# Tuning a minibinder against an Acinetobacter hydrolase

The target is an alpha/beta fold hydrolase from Acinetobacter, or possibly one domain of it, and the binder is a 91-residue minibinder. All structures and binding outcomes here are computed, not measured.

Target sequence: YSPAISAASGIDIQNVLQQERAWAGLQTKHLKVGDIEWVYSESGNSSKPTIILIHGLAGSRDNWNRVAYNLTPYYHVIIPDLPAHGDTKIPNDFDLSIPNLTEKLRRFAEAGHFEKNVHIAGHSMGGALALL

Starting design: MEEIEKVVAPVDKPGFRVKKRETRRLPDGSEKTRIIGSVTSPSGFSFDDIEIIDRPNRIVVALLGPPNDPRLQVVPTFDPKTGELTLLVFR

Modelled complex:
């Protein structure tokens, strides 16, 4: 695996992900909550029931793109990158424990006003975070 | 990714195997209900450790265990008025 292939793959991967988001009807959004600049995908608005999809460990908001295509006609879809994942950066010495990630996610949902008729869904670690 | 199955499982009917159900009153007088259980779909997909939290203005449905087919992606929703869990299964 050469450096030239790595650079080309990086460019191609970001373009592919942008196209996949657009195909699913998702737009990239930003929301600052405390010391975290959250990056998330969104389709629709609060006139539809809101569903928040939480990715698992080592994943990103793009893990849900293909599923989101089937949800966006019926739901206000929100897919955040968790802290330290995807495009959501963290400060130095950020606590990545499950309790802290859960609290940060709760504050994200509050700040974004994703509270009316909200479903939160996830698998494995994403499911555990959604519960707390 | 293609939806391959829609599973509807009322949590108070035999298709949903309850492990735990508890209700507690919140400080504002409203109620929070927590339900843990499992479902096997008609196609034989098994979904263990499904946890539902029903609280004012927020419904959380989590699949804590992996599906028995790791290629599946599942979107769970819960309707508190009917008591129905719905699993949209994609591959």
């Amino acid at each position: 695996y050469s450096p030239a292939i790595s650079a080309a793959s990086g460019i191609d991967i970001q373009n592919v992900l942008q196209q996949e988001r657009a195909w699913a009807g998702l737009q990239t959004k930003h929301l600052k909550v405390g010391d975290i600049e959250w990056v998330y995908s969104e389709s629709g608005n609060s006139s539809k029931p809101t569903i928040i999809l939480i990715h698992g460990l080592a994943g990103s908001r793009d893990n849900w793109n293909r599923v989101a295509y089937n949800l966006t006609p019926y739901y206000h879809v929100i897919i955040p990158d968790l802290p330290a994942h995807g495009d959501t950066k963290i400060p130095n010495d950020f606590d990545l424990s499950i309790p802290n990630l859960t609290e940060k996610l709760r504050r994200f949902a509050e700040a974004g006003h994703f509270e009316k008729n909200v479903h939160i869904a996830g698998h494995s670690m994403g499911g555990a975070l959604a519960l707390l | 990714m293609e939806e391959i199955e829609k599973v509807v499982a009322p949590v108070d009917k035999p298709g949903f195997r309850v492990k735990k159900r508890e209700t507690r009153r919140l400080p504002d007088g409203s109620e929070k209900t927590r339900i843990i259980g499992s479902v096997t779909s008609p196609s034989g997909f098994s979904f263990d450790d499904i946890e539902i939290i029903d609280r004012p203005n927020r419904i959380v449905v989590a699949l804590l265990g992996p599906p028995n087919d790791p290629r599946l992606q599942v979107v769970p929703t819960f309707d508190p008025k009917t008591g129905e869990l719905t699993l949209l299964v994609f591959r």

The starting design sits edge to edge with a target strand. Along binder strand 6, Ile59, Val61 and Leu63 form backbone hydrogen bonds with target Val118, Ile120, Gly122 and Ser124. Binder Val60 and Ala62 lie against target Leu131, while binder Gln73, Val75 and Phe90 cover the target helix bearing Trp64, Val67, Asn70 and Leu71.

Every mutation is in the binder. Each variant is built from, and compared with, the best design so far, called the incumbent.

## 1. Arg58Met/Ala62Val

In strand 6, Arg58 rests on target Ile120, and Ala62 on target Gly127 and Leu131. The pair of mutations is predicted to be advantageous, and this variant becomes the incumbent. Met58 still rests on Ile120, while Val62 only grazes target Gly122. Uncharged methionine may suit the hydrophobic isoleucine better than arginine does, but either mutation could be responsible.

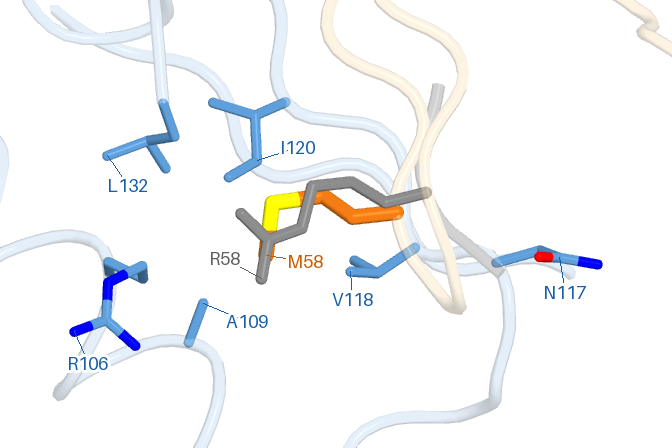
Arg58Met near target Arg106, Val118 and Ile120, with the old side chain gray, the new one orange and target residues blue. The close-ups each come from a single predicted structure, whose polar contacts are dashed; only those that persist from model to model count as bonds in the text.

## 2. Gly83Asn

Gly83, in strand 8, has no lasting contact with the target. Predicted binding is essentially unchanged, and the incumbent stays. Asn83 makes no lasting contact either, so the added amide apparently neither helps nor obstructs.

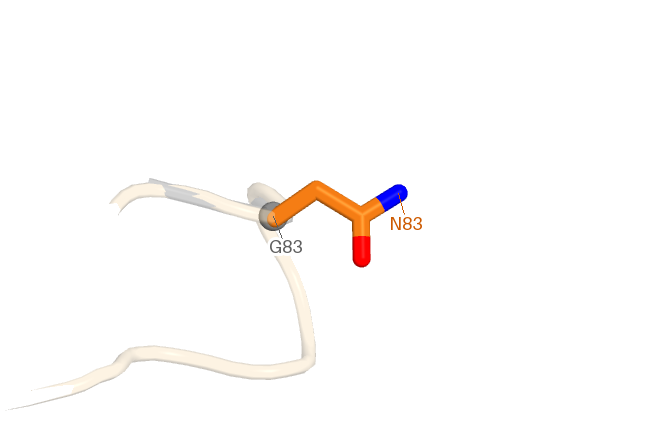
Gly83Asn, with no target residue near enough to draw.

## 3. Met1Ile/Val75Thr

Met1 lies against target Arg66 and Val67 and forms a backbone hydrogen bond to target Asn70. Val75, in strand 7, touches target Leu71. Predicted binding is far weaker, and the binder cannot be placed reliably. Threonine would bring a hydroxyl to a hydrophobic helix face, a plausible cost, though its effect cannot be separated from that of Ile1.

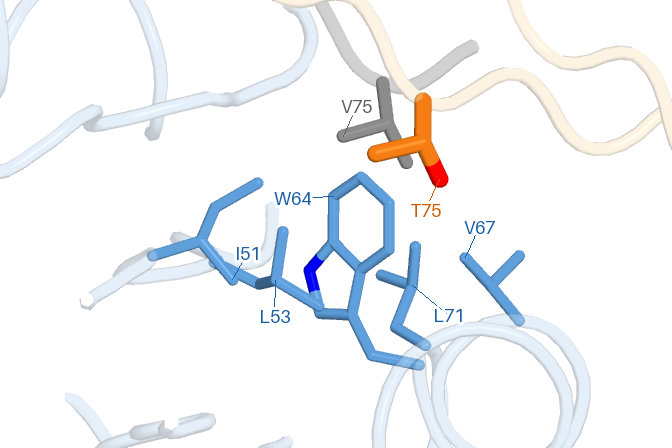
Val75Thr among target Ile51, Leu53, Trp64, Val67 and Leu71.

## 4. Ile59Gln/Val60Pro

Ile59 pairs its backbone with target Val118 and Ile120 and leans on target His119, while Val60 now only brushes target Ile120 and Leu132. The variant is predicted to be severely damaging. The binder shifts, Gln59 lies on target Asn117 and Val118, and binder positions 57 and 59 lose their backbone pairing. Proline lacks an amide hydrogen and fits strands poorly, so it may distort this edge, though glutamine could also contribute.

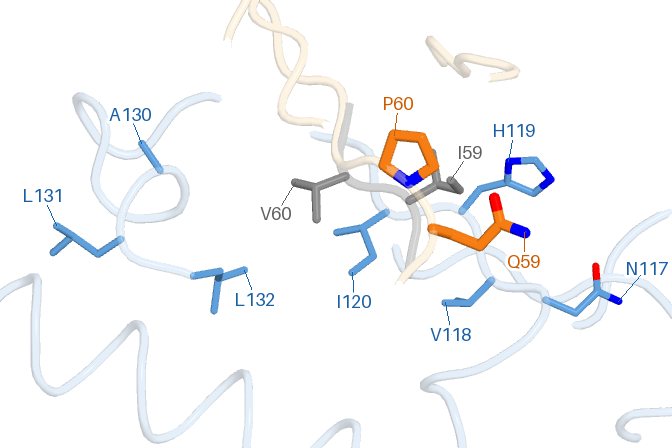
Ile59Gln/Val60Pro beside target Asn117, Val118, His119 and Ile120.

## 5. Val62Tyr/Pro76Val

Val62 makes slight contact with target Gly122, and Pro76, in strand 7, sits on target Ala121. Predicted binding becomes much weaker, with no dependable arrangement of the complex. Tyrosine may be too large beside the paired strands, or removing proline may alter the shape of strand 7.

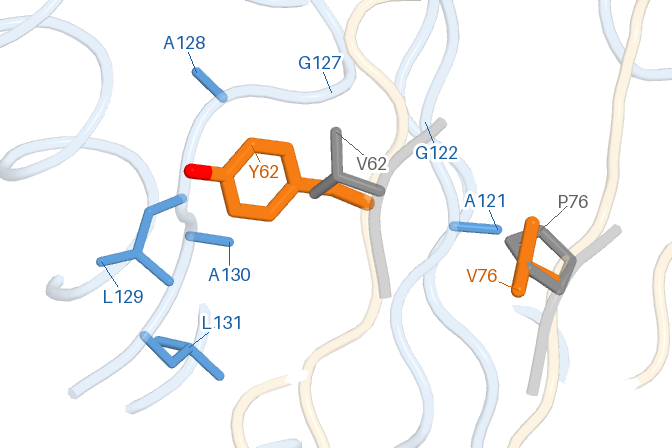
Val62Tyr/Pro76Val near target Ala121, Gly122, Gly127 and Leu131.

## 6. Leu63Val

Leu63 forms backbone hydrogen bonds with target Gly122 and Ser124 and rests against target His123. The mutation is predicted to be tolerated, without displacing the incumbent. Val63 keeps only the bond with Gly122. A smaller hydrophobic residue that favors strand geometry appears sufficient here.

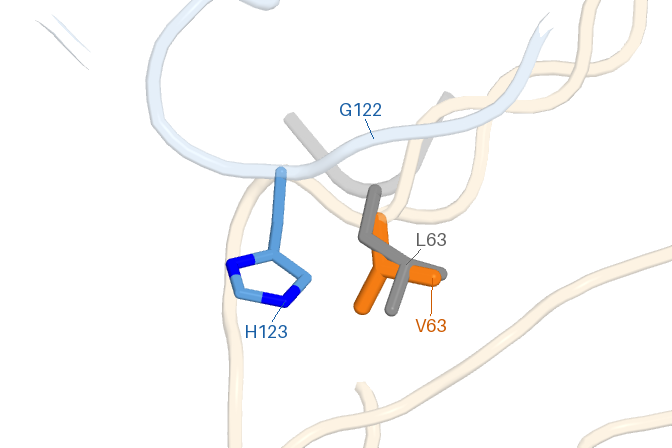
Leu63Val beside target Gly122 and His123.

## 7. Phe78Thr/Phe90Met

The backbone of Phe78, in strand 7, hydrogen-bonds to target His119, and Phe90, in strand 8, covers target Val67 and Asn70. Predicted binding stays about level, so neither mutation is kept. Thr78 also bonds to His119, and Met90 reaches target Val67 and Leu71. Binder Met1 loses its packing on the helix while Ile4 gains some. Neither aromatic ring seems essential when the replacements do similar work.

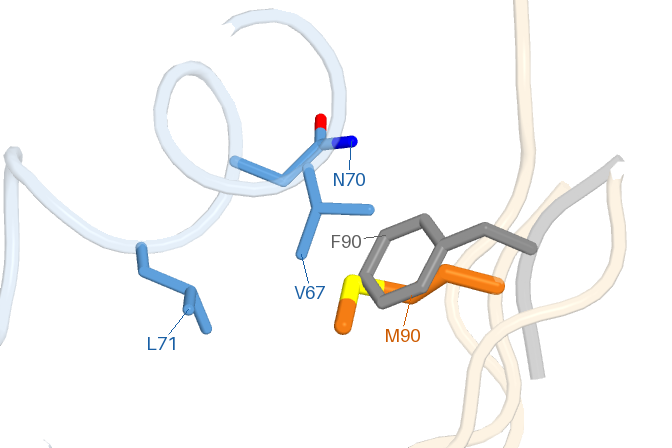
Phe90Met against target Val67, Asn70 and Leu71.

## 8. Pro76Val/Phe78Gln

Pro76 contacts target Ala121, and Phe78 bonds through its backbone to target His119. The combination is predicted to be highly damaging and yields no trustworthy binding geometry. Pro76Val also appears in variant 5, which casts suspicion on the loss of the rigid proline, although both cases include a second mutation.

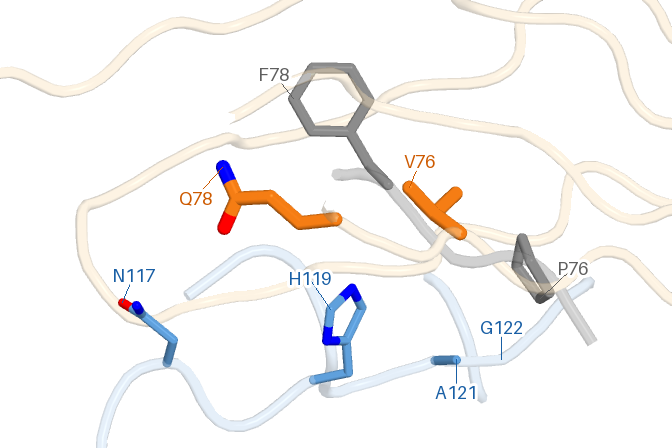
Pro76Val/Phe78Gln laid onto the earlier design's pose, near target Asn117, His119, Ala121 and Gly122.

## 9. Arg55Trp

Arg55, in strand 5, hydrogen-bonds to the backbone of target Leu132. Predicted binding is weaker with tryptophan. Trp55 lies against Leu132 without that bond, and binder Asn57 loses its pairing with target Val118. Contact from a rigid ring apparently does not replace what a long, flexible hydrogen-bond donor provides.

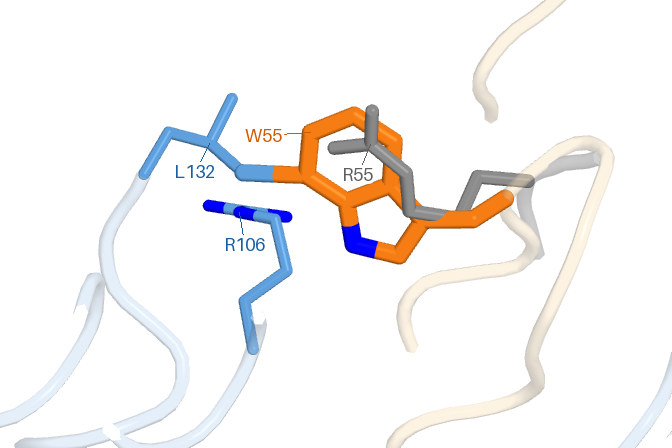
Arg55Trp near target Arg106 and Leu132.

## 10. Ile59Leu/Leu63Arg

Ile59 pairs with target Val118 and Ile120, and Leu63 with target Gly122 and Ser124. The result is far weaker predicted binding. The strand slips, so that binder Val60 takes over the bonds to Val118 and Ile120, and Arg63 lies on target Gly127 and Leu131. Losing a beta-branched residue, adding a long charged one, or both may destabilize the original alignment.

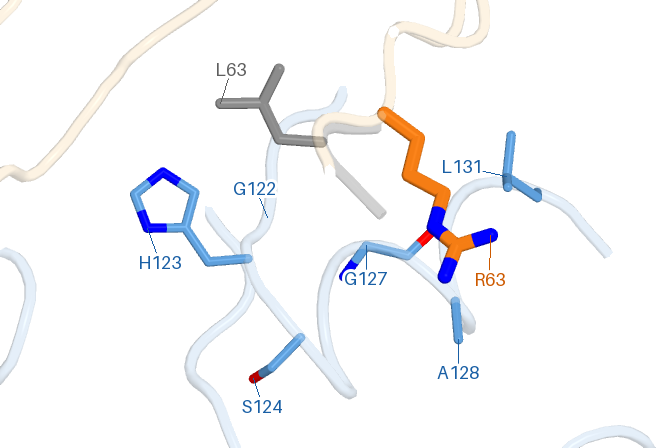
Leu63Arg near target Gly122, His123, Ser124, Gly127 and Leu131.

## 11. Ile50Leu/Asn57Asp

Ile50, in strand 5, has no persistent target contact, whereas the loop residue Asn57 pairs its backbone with target Asn117 and Val118. These mutations are predicted to be very damaging, leaving the binder's placement uncertain. Aspartate could in principle make the same backbone bonds, so the cause may be its charge or an effect of Leu50 on the binder's fold.

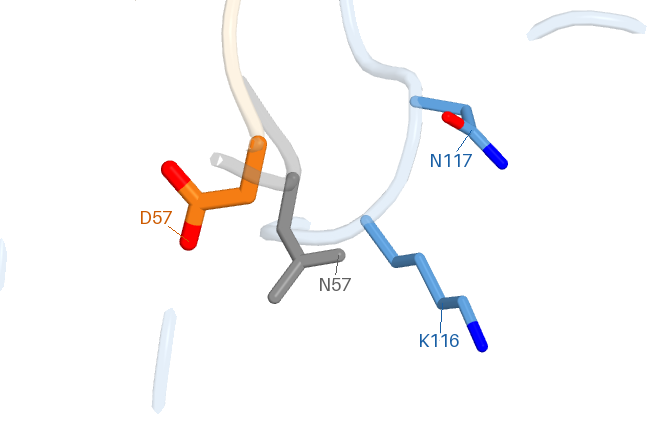
Asn57Asp beside target Lys116 and Asn117.

## 12. Met58Tyr

Met58 lies on target Ile120. Tyrosine is predicted to be tolerated, and the incumbent retains methionine. Tyr58 touches target Val118 and Ile120 and hydrogen-bonds to the backbone of target Leu132, but neighboring binder Asn57 loses its backbone pairing. The gains and losses may roughly cancel.

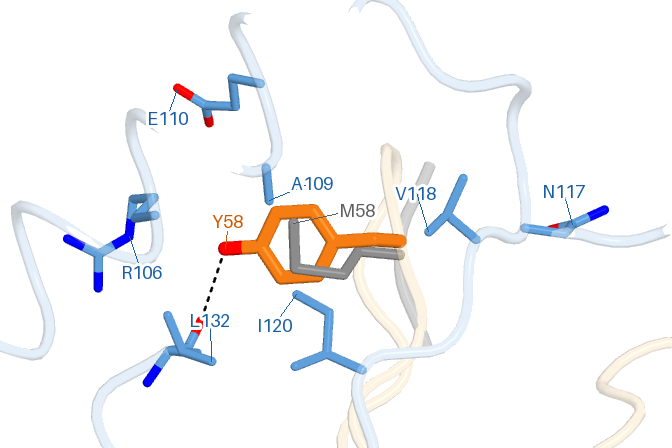
Met58Tyr among target Arg106, Val118, Ile120 and Leu132.

## 13. Val60Phe/Pro76Tyr

Val60 lightly contacts target Ile120 and Leu132, and Pro76 meets target Ala121. Predicted binding is much weaker, and no reliable model of the complex emerges. Two large aromatic rings may crowd the strands apart, although the loss of proline is again a possible cause.

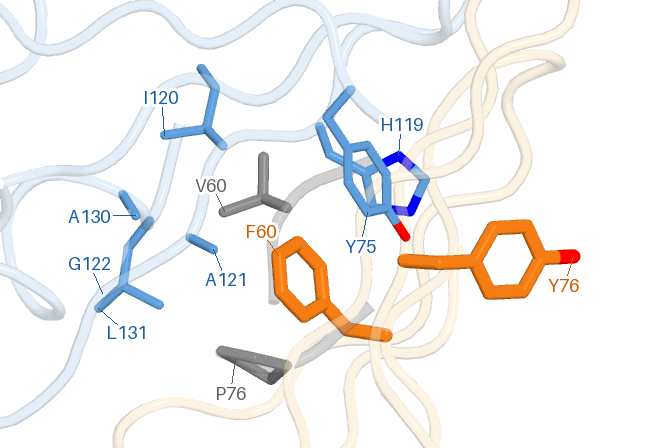
Val60Phe/Pro76Tyr laid onto the earlier design's pose, near target Tyr75, Ile120, Ala121 and Leu131.

## 14. Met58Arg/Val62Gly

Met58 contacts target Ile120, and Val62 just reaches target Gly122. This variant is predicted to be severely damaging. Arg58 sits close to the like charge of target Arg106, Gly62 makes only glancing contacts, and binder Arg55 loses its bond to target Leu132. Charge repulsion and a strand loosened by glycine are both plausible. The starting design also has Arg58, resting on Ile120, so arginine alone may not explain so large a loss.

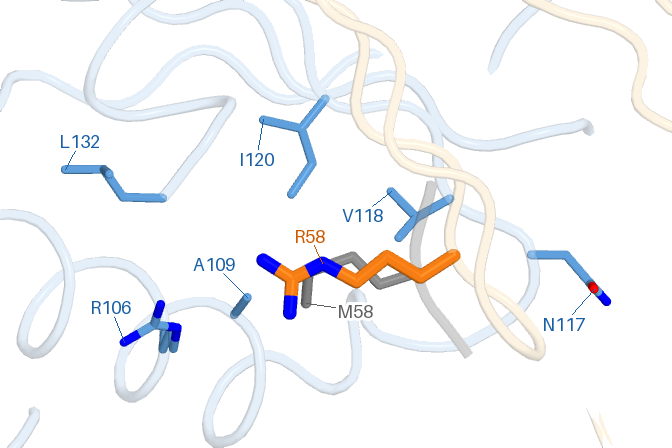
Met58Arg near target Arg106, Val118, Ile120 and Leu132.

## 15. Val74Gln

Val74, in strand 7, only skims target Trp64 and His123. With glutamine, predicted binding is far weaker. The binder moves, Gln74 lands on target Leu71, and binder Val75 turns to target Leu53 and Ala121. Binder Leu63 loses its bond with target Ser124. Valine probably helps hold strand 7 in position, which suggests that a residue can matter despite little direct contact.

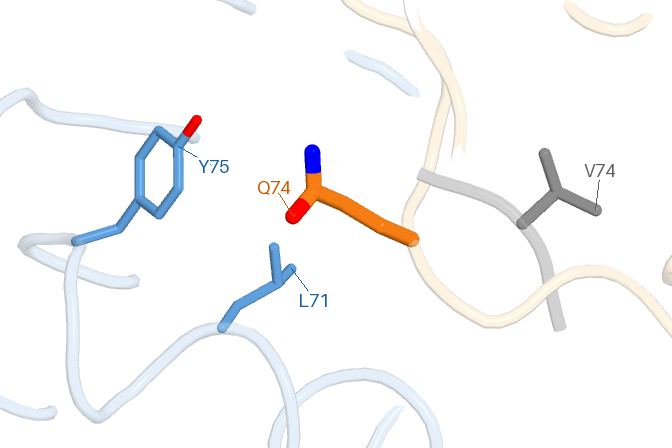
Val74Gln near target Leu71 and Tyr75, with the old binder laid onto the new pose.

## 16. Leu63Thr

Leu63 pairs with target Gly122 and Ser124 and contacts target His123. The mutation is predicted to be damaging. Thr63 merely grazes Gly122, and the pairing rearranges, with binder Val60 bonding to target Val118 and Ile120. Valine has nearly the same shape and is tolerated, so threonine's polar hydroxyl is the likely liability.

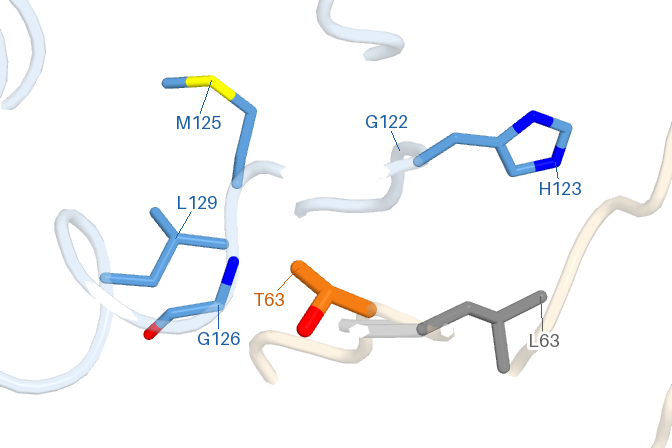
Leu63Thr near target Gly122, His123, Met125 and Leu129.

## 17. Ala9Val

Ala9, in strand 1, makes no sustained contact with the target. Predicted binding is stronger, and the variant becomes the incumbent. Val9 also stays out of contact. Elsewhere, binder Val62 gains target Ser124, while binder Met1 and Leu63 lose their packing on target Val67 and His123, respectively. These changes do not clearly explain the gain, though valine's preference for strands may steady the fold.

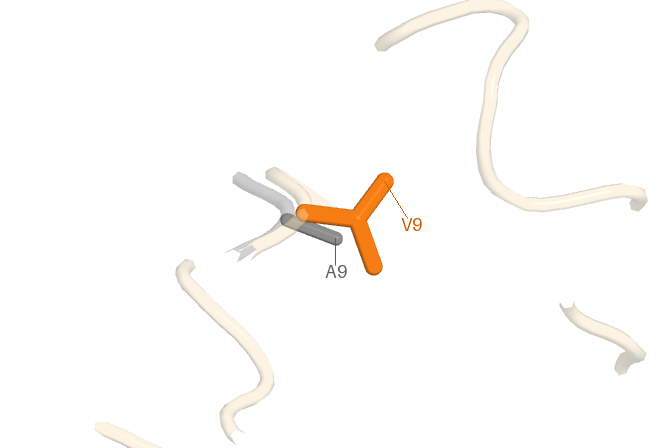
Ala9Val, with no target residue close enough to show.

## 18. Arg24Glu/Gly83Asn

Neither Arg24, in strand 2, nor Gly83, in strand 8, consistently touches the target. The pair is predicted to be advantageous and is carried forward. Both new residues remain outside the interface, and small changes, such as binder Leu63 settling on target Gly122 while losing its bond to target Ser124, offer no clear explanation. Gly83Asn alone is neutral in an earlier incumbent, which points to the charge reversal or to the combination.

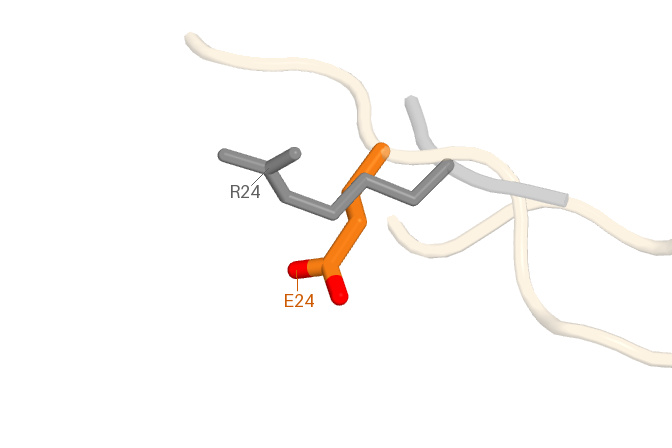
Arg24Glu, with no target residue within drawing range.

## The resulting design

The best design carries Ala9Val/Arg24Glu/Arg58Met/Ala62Val/Gly83Asn. Its predicted binding is far stronger than that of the starting design, and its interface is modelled with confidence.

Final sequence: MEEIEKVVVPVDKPGFRVKKRETERLPDGSEKTRIIGSVTSPSGFSFDDIEIIDRPNMIVVVLLGPPNDPRLQVVPTFDPKTNELTLLVFR

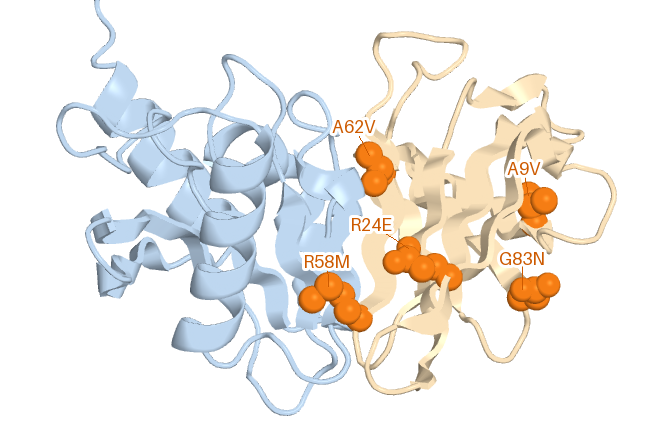
The whole final complex, with the target pale blue, the binder pale orange and side chains that differ from the start as orange spheres.

## What this target wants from a binder

The predictions favor a binder whose residues 57 to 63 pair backbone to backbone with target Asn117 to Gly122. After Asn57, this segment is best kept hydrophobic, with methionine or tyrosine at 58, Ile59, valines at 60 to 62, and leucine or valine at 63.

They also favor covering the target helix from Trp64 to Leu71 with binder Ile4, Gln73, Val75 and a hydrophobic residue at 90. Binder Pro76 sits on target Ala121, and positions 77 and 78 engage target His119. Long hydrogen-bond donors, binder Lys32, Arg34 and Arg55, reach the backbone around target Ala130 and Leu132. Positions outside the interface, such as 9 and 24, are also worth varying.

Single mutations argue against polar replacements at binder positions 63 and 74 and against tryptophan at 55. Less directly, paired mutations argue against replacing Pro76, putting proline, glycine or large rings at 60 or 62, and adding polarity or charge at 57, 59 or 75. With the same caution, the predictions favor an uncharged side chain at 58, near target Arg106.